# Substitutions in a nanobody against a DUF2312 protein

The target is a DUF2312 domain-containing protein from Hyphomicrobiales.

Target sequence: MDKTTLLTLFTEARRRAEAGDLDIMAQYEIIRELEKQGLPSEKARAILARLIEAQDIDLAEMERLLDVMDQG

Starting nanobody, numbered sequentially rather than by an antibody scheme: QVQLQESGGGLVQPGGSLRLSCAASGFTDSILYMGWFRQAPGKEREFVAASLLSSGSTNYADSVKGRFTISTDNAKNTVYLQMNSLNSGDTAVYYCAAFVVGLGSGGGELLELYWGQGTQVTVSS

Computed backbone of the complex, before any changes:
């Protein structure tokens, strides 16, 4: 895989990871509000768990692509 | 893609009553909670009441317990706030709020908060 393709894939994974981090932060604020008001938060916390799992996938992809680019 | 329209505000004497309505339209199948917040001039927006639409479970701010009642008509995607024993501390713009499942920037589902335009409640002394 050429360097241009590797850089494109890394940039895409980084963009997704950054977007995912913002989504996680926003979801945490919603959960805080629900729990502060005594509202059920189980659905919101399930959503947060899925966002964290997706974030972990993107971060692992970034790490994998860095390893591939280092091998050279 | 969810629009919220409040109605029922107005001018009322202390001790009086008002009933607010909020109709949701658009992509309403994803609404989990509907509720009410309020904001008096120069103050932060504060929670009033909310309902989980699937169960009808409700919660209220301490300042309105026993005086306000939230209810829903799920067939119409409408939430109501019955406000009794009103006093000057209840004067505010009342905002309908909906907690809706949407898509985040990363493409996964997340919960979003939508607001109506507000309806004025004024309790004259």

Every structure and outcome here is a computed prediction, untested by experiment.

## Leu111→Val

What does Leu111→Val do in the binder's CDR3? The variant ranks higher than the starting design and becomes the reference. Leucine packs against the target's Ile30 and hydrogen-bonds through its backbone to Gln27. Valine keeps these contacts and also packs on the target's Gln27 and Ala44, so the shorter, branched side chain may sit more snugly between the helices.

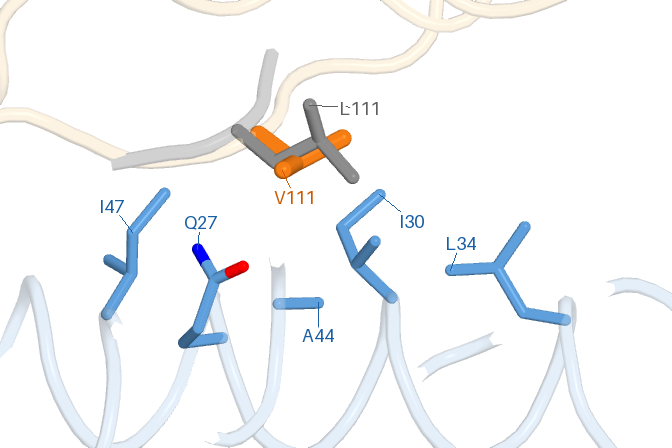
Leu111→Val near the target's Gln27, Ile30 and Ala44, with the old side chain gray, the new one orange and target residues blue. Dashes in these pictures mark polar contacts in a single prediction; the text goes by what most predictions agree on, which may be fewer bonds.

## Phe99→Leu

How does Phe99→Leu fare in the same loop? It is predicted to impair binding, so phenylalanine stays. The ring spans the target's Ile30, Glu33 and Leu34, whereas leucine reaches only Leu34, a residue the binder's Tyr33 now stops touching. New packing elsewhere apparently cannot replace a broad ring lying along this helix.

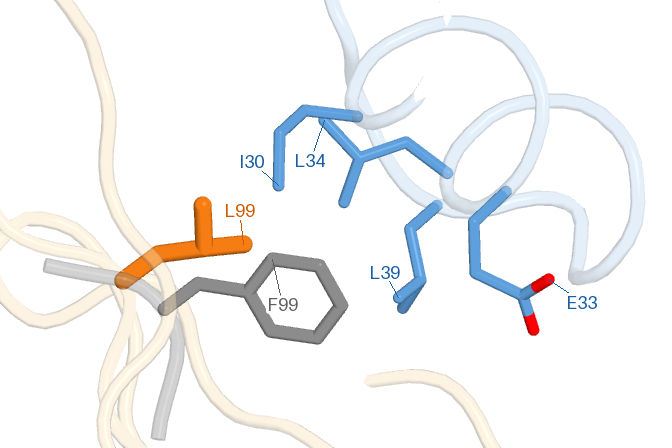
Phe99→Leu with the target's Ile30, Glu33, Leu34 and Leu39.

## Asn59→Tyr

What follows from Asn59→Tyr in CDR2? This substitution is predicted to boost binding and is carried forward. Asparagine hydrogen-bonds to the backbone of the target's Gln37. Tyrosine gives that up to rest on Leu39 and Pro40 in the target's loop. Covering these nonpolar side chains is probably worth more than a polar bond that water can also supply.

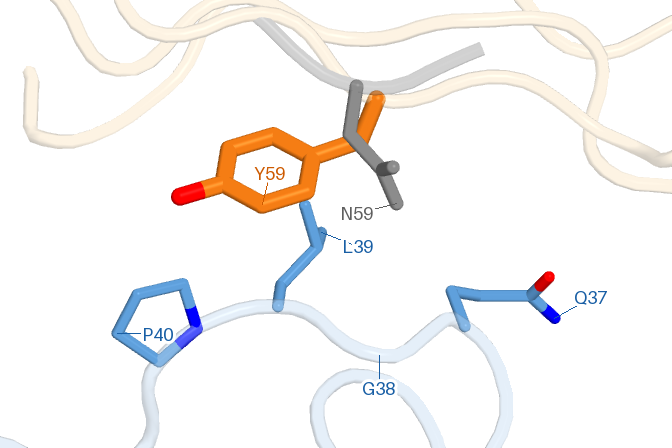
Asn59→Tyr beside the target's loop, from Gln37 to Pro40.

## Tyr59→Val

Can Tyr59→Val serve at that position? The variant ranks far lower, and the reference keeps tyrosine. The whole pose shifts, leaving valine against the target's Glu33, Leu34 and Gln37. The binder's Tyr33 and Ala50 lose the target's Leu39, and Tyr33 loses Pro40 too. A small hydrophobic side chain seems unable to hold the loop as the ring does.

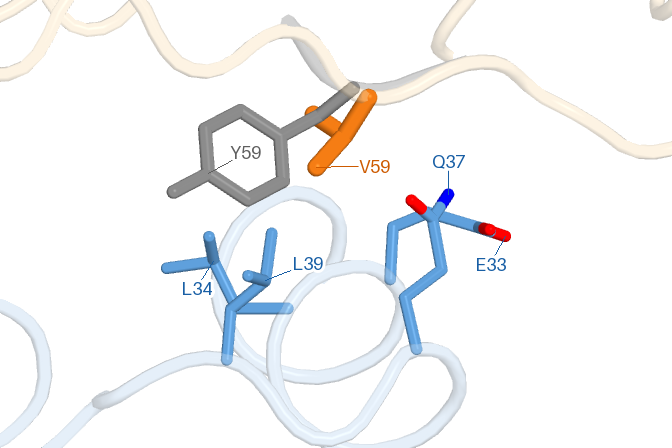
Tyr59→Val with the target's Glu33, Leu34, Gln37 and Leu39, the old binder laid onto the new pose.

## Leu110→Ser

What is the effect of Leu110→Ser in CDR3? Predicted binding is greatly diminished, and leucine remains. Leucine packs against the target's Asp23, while serine instead hydrogen-bonds to the target's Gln27. Even beside polar residues, nonpolar bulk can bury useful surface, and the new bond apparently falls well short of replacing it.

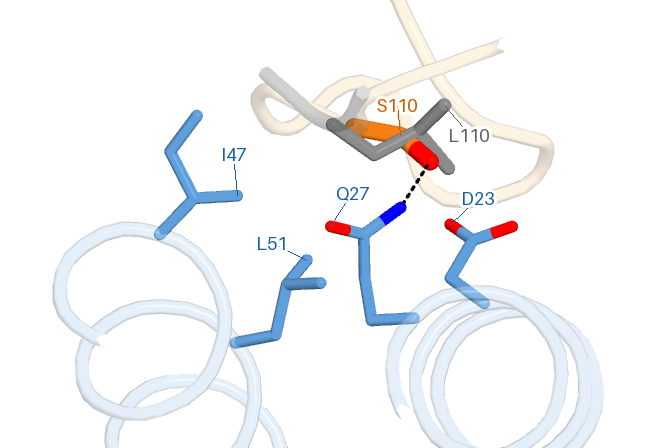
Leu110→Ser with the target's Asp23, Gln27, Ile47 and Leu51.

## Leu32→Tyr

Turning to CDR1, what does Leu32→Tyr bring? It is predicted to improve binding, and this variant is the new reference. Leucine packs only on the target's Lys43. Tyrosine adds Leu34 and Ala44 and hydrogen-bonds to the target's backbone at Pro40 and Ala44. A ring with a polar tip plausibly suits a site offering both nonpolar surface and accessible backbone. Nearby, the binder's Phe47 gains the target's Leu39, while Tyr33 stops packing on Pro40.

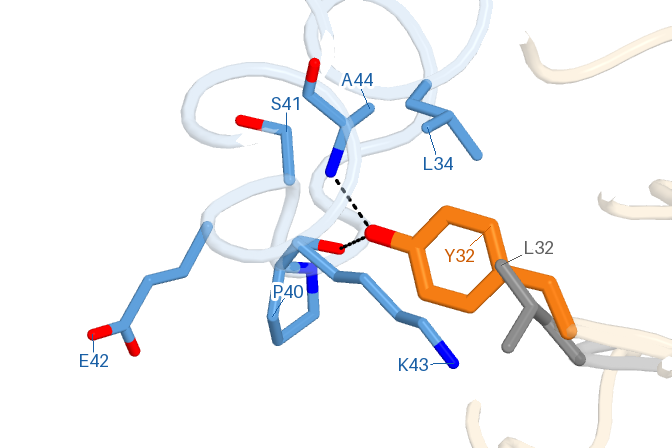
Leu32→Tyr with the target's Leu34 and Pro40 through Ala44.

## Tyr33→Phe

What happens next door with Tyr33→Phe, which removes a hydroxyl? The variant ranks lower and is set aside. Tyrosine packs on the target's Leu34 and Leu39 and hydrogen-bonds to the Pro40 backbone; phenylalanine only packs on Pro40. The binder's Tyr32 also loses its backbone bonds to the target and its contact with Leu34, suggesting that the hydroxyl helps position both rings.

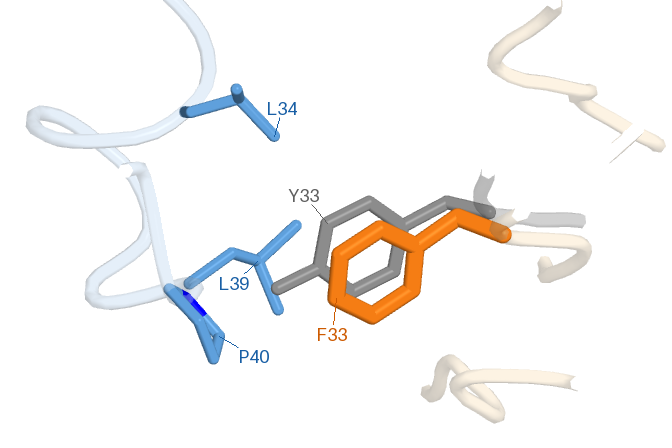
Tyr33→Phe with the target's Leu34, Leu39 and Pro40.

## Leu113→Val

How does Leu113→Val in CDR3 compare with the reference? It is predicted to diminish binding, so leucine is retained. Leucine only grazes the target's Ile30, and valine actually packs against it, so the contacts do not explain the result.

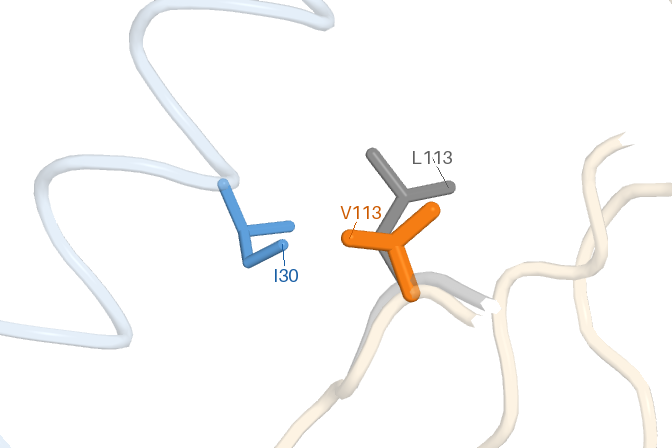
Leu113→Val beside the target's Ile30.

## Ser105→Ala

Does Ser105→Ala in CDR3 make a difference? The ranking is about the same, and the reference stands. Either residue packs on the target's Ala19 and hydrogen-bonds to Asp23 through its own backbone. That bond needs no hydroxyl, which probably explains the tolerance.

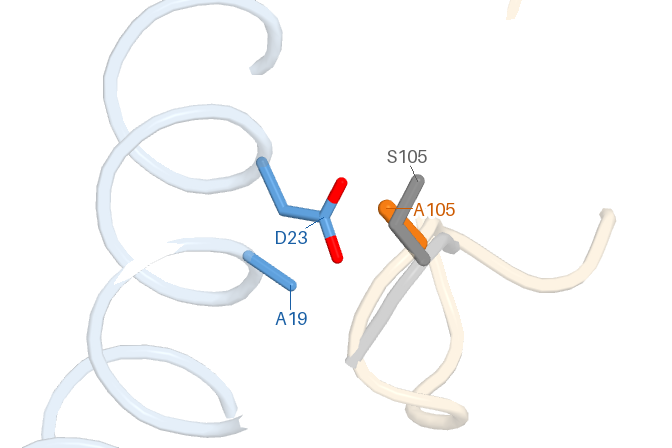
Ser105→Ala with the target's Ala19 and Asp23.

## Ser105→Ala + Gly106→Asn + Glu112→Tyr

What comes of Ser105→Ala + Gly106→Asn + Glu112→Tyr, all in CDR3? Together they are predicted to boost binding, and all three enter the reference. Glycine's backbone bond to the target's Asp23 gives way to Asn106 packing on the target's Arg16 and hydrogen-bonding to its backbone. Ala105 keeps its bond to Asp23 but leaves Ala19, and the binder's Leu110 gains packing on Gln27. Tyr112, like the glutamate before it, merely brushes the target's Ile30.

The reach to Arg16 is a plausible contributor. Ser105→Ala is neutral alone, but nothing separates the effects of the other two substitutions.

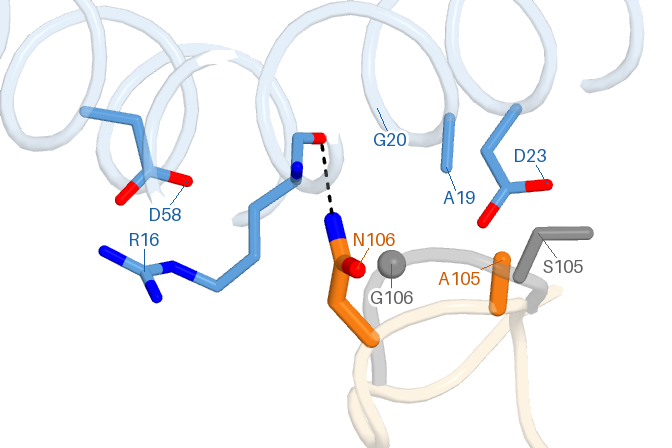
Gly106→Asn and Ser105→Ala with the target's Arg16, Ala19, Gly20 and Asp23.

## Tyr32→Phe + Asn106→Gly + Tyr112→Ile

Where does Tyr32→Phe + Asn106→Gly + Tyr112→Ile, spanning CDR1 and CDR3, place the design? It ranks far below the reference and is dropped. No reliable pose emerges, so new contacts cannot be read. The variant removes the hydroxyl of Tyr32, which bonds to the target's backbone, the asparagine that meets Arg16, and a ring close to Ile30. No single substitution can be blamed.

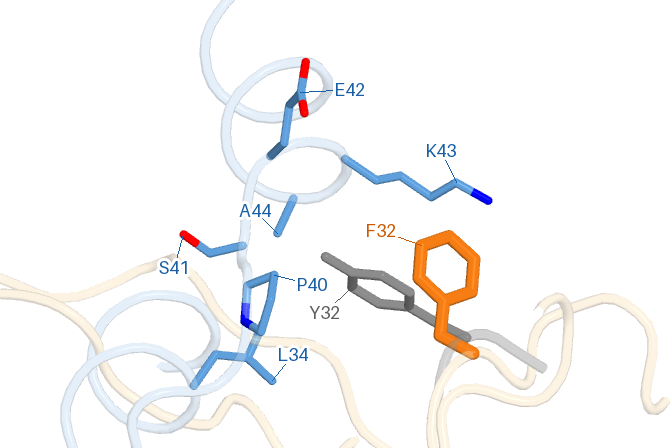
Tyr32→Phe near the target's Leu34 and Pro40 through Ala44, the variant laid onto the earlier design's pose.

## Ala105→Ser

What if Ala105→Ser restores the original residue here? Predicted binding is essentially unchanged, and alanine stays. Serine keeps the backbone bond to the target's Asp23 and adds a side-chain bond to it, while the binder's Val111 picks up packing on Ala44. The extra bond may simply replace one that each partner would make with water.

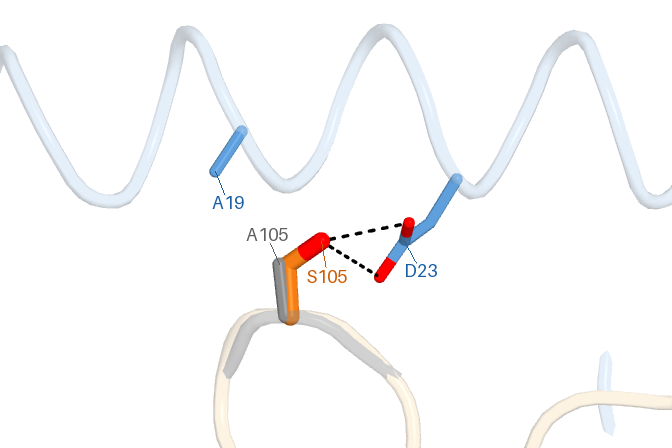
Ala105→Ser with the target's Ala19 and Asp23.

## Tyr32→Asn + Tyr59→Phe + Glu109→Lys

How does Tyr32→Asn + Tyr59→Phe + Glu109→Lys, one substitution in each CDR, turn out? The combination is predicted to impair binding severely and is not kept. Its pose is too uncertain to interpret. Asparagine lacks the ring that Tyr32 sets against the target's Leu34, Lys43 and Ala44, while Phe59 retains a ring. Glu109 packs on the target's Ile47 and forms a salt bridge with Arg50, which lysine could repel. The lost ring and reversed charge are both suspects, but this variant cannot tell them apart.

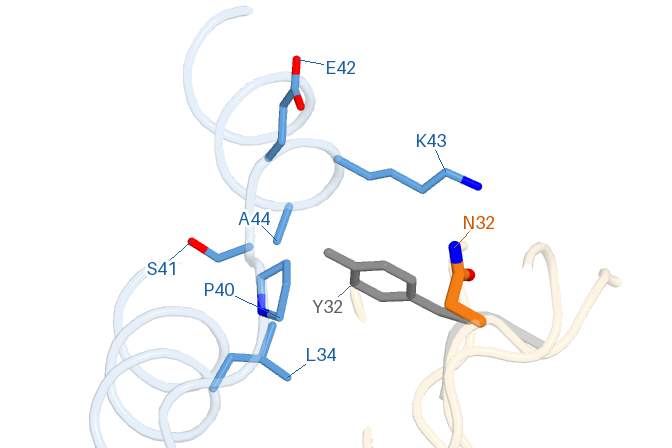
Tyr32→Asn near the target's Leu34 and Pro40 through Ala44, the variant laid onto the earlier design's pose.

## Ala105→His

What does a larger side chain do in Ala105→His? The variant ranks about level with the reference, which keeps alanine. Histidine preserves the backbone bond to the target's Asp23, adds a side-chain bond to it, and packs on Ala19 and Asp23. The backbone bond is common to all three residues tried here, and the side chain seems to matter little.

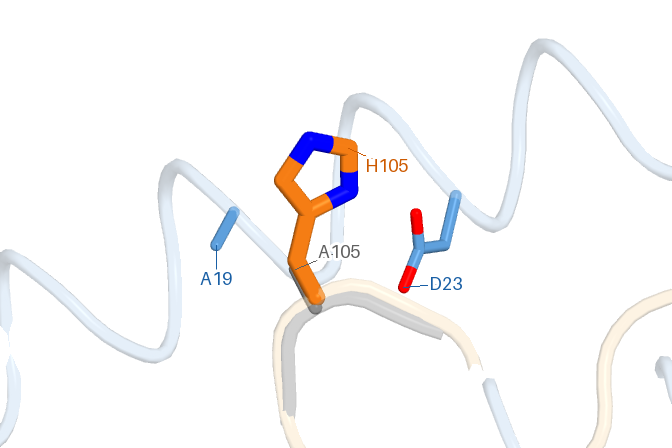
Ala105→His with the target's Ala19 and Asp23.

## Tyr33→Phe

How does Tyr33→Phe behave now that CDR3 has changed? Again it ranks lower, and tyrosine is retained. This time phenylalanine keeps the packing on the target's Leu34 and Leu39 and adds Pro40, but it cannot bond to the Pro40 backbone. The binder's Tyr32 loses its hold on Leu34 and Ala44, although Val111 gains Ala44. Both attempts point to the hydroxyl as an anchor for CDR1.

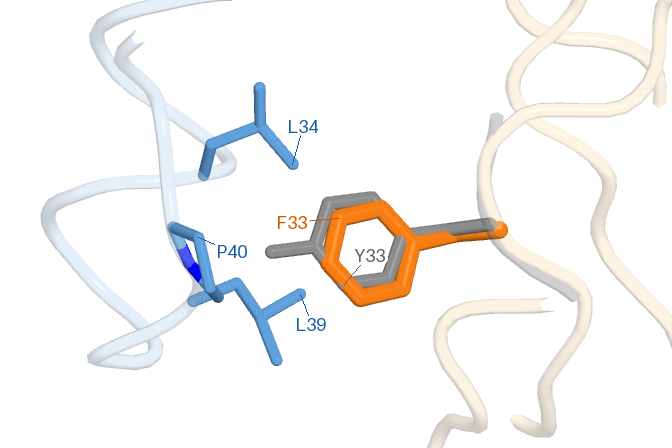
Tyr33→Phe with the target's Leu34, Leu39 and Pro40.

## Leu110→Thr

Can Leu110→Thr stand in for leucine in CDR3? It is predicted to diminish binding and is not adopted. Threonine trades packing on the target's Asp23 and Gln27 for a hydrogen bond to Gln27. The binder's Asn106 loses its bond to Arg16, although other binder residues gain packing on Ala19 and Glu33. Serine's drop, from an earlier reference, is steeper, and both fit a preference for nonpolar bulk.

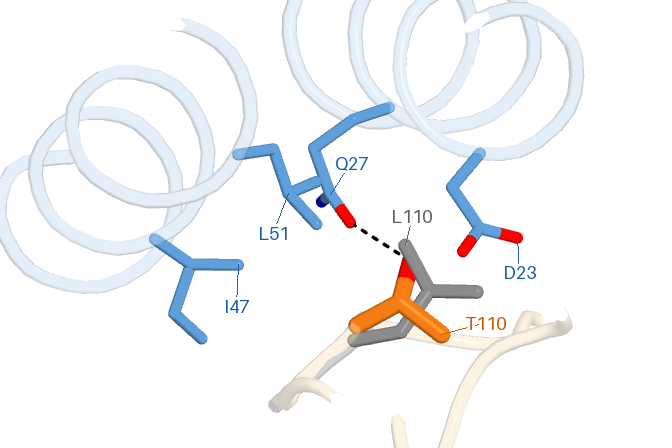
Leu110→Thr with the target's Asp23, Gln27, Ile47 and Leu51.

## Tyr32→Glu

What does a negative charge do in CDR1, with Tyr32→Glu? The variant ranks much lower, so tyrosine stays. Glutamate packs on the target's Lys43 and forms a salt bridge with it, but gives up packing on Leu34 and Ala44 and the bonds to the target's backbone. Small packing gains by the binder's Tyr33 and Val111 accompany this. A charge pair appears to be a poor exchange for filling the site.

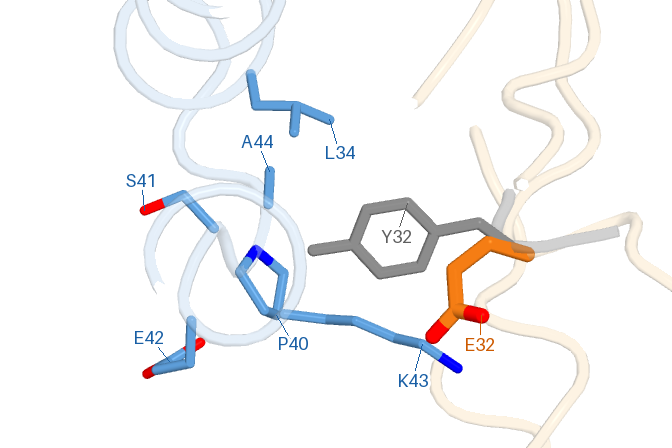
Tyr32→Glu with the target's Leu34 and Pro40 through Ala44.

## Tyr59→Phe

What does Tyr59→Phe do alone in CDR2? Predicted binding hardly changes, and the reference keeps tyrosine. Both rings pack on the target's Leu39 and Pro40, so the hydroxyl seems dispensable here, unlike at binder position 33. This also suggests that the earlier combination containing Phe59 suffers from its other substitutions.

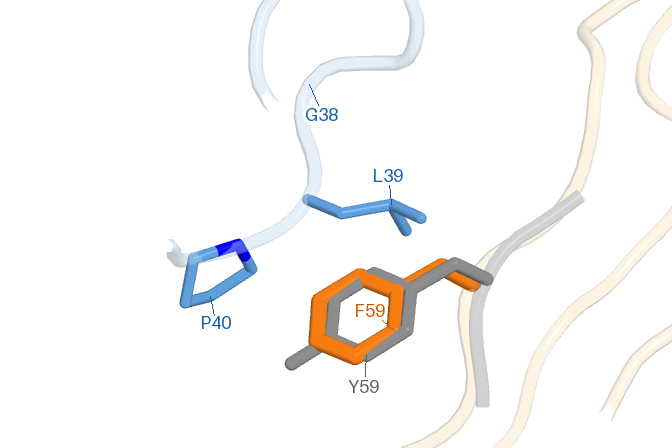
Tyr59→Phe with the target's Gly38, Leu39 and Pro40.

## The resulting design and the target's preferences

The best design carries Leu32→Tyr + Asn59→Tyr + Ser105→Ala + Gly106→Asn + Leu111→Val + Glu112→Tyr. It ranks far higher than the starting nanobody, and its interface is predicted with confidence.

Its sequence is: QVQLQESGGGLVQPGGSLRLSCAASGFTDSIYYMGWFRQAPGKEREFVAASLLSSGSTYYADSVKGRFTISTDNAKNTVYLQMNSLNSGDTAVYYCAAFVVGLGANGGELVYLYWGQGTQVTVSS

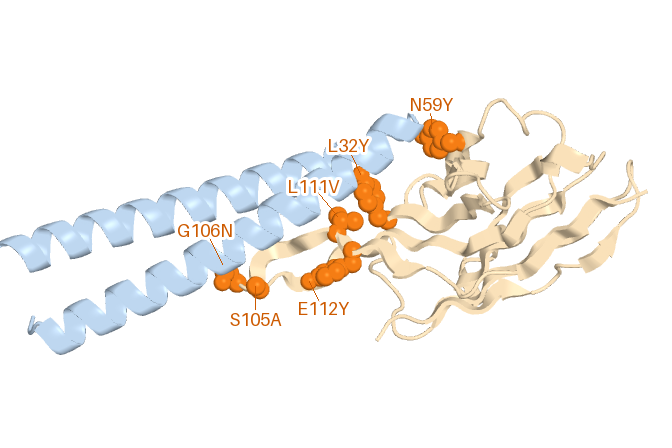
The whole final complex, with the target pale blue, the binder pale orange and side chains that differ from the start as orange spheres.

The predictions favor aromatic side chains around the target's Leu34, Leu39 and Pro40. Tyrosine does best of the residues tried at binder positions 32 and 33, where it combines packing with hydrogen bonds to the target's backbone. At binder position 59, tyrosine and phenylalanine serve equally, and the binder's Phe47 and Ala50 add further cover for Leu39.

Along the target's helix from Asp23 to Leu34, they favor hydrophobic side chains of particular shapes: the binder's broad Phe99, bulky Leu110 and compact Val111, with leucine preferred to valine at 113. The binder's Glu109 pairs with the target's Arg50 and Asn106 reaches Arg16, although neither is tested alone. Binder position 105 contacts Asp23 through its backbone and accepts varied side chains.

The changes to avoid, on these predictions, are shrinking the rings at binder positions 59 and 99, removing the hydroxyl of Tyr33, and trading packing at 32 or 110 for an isolated salt bridge or hydrogen bond.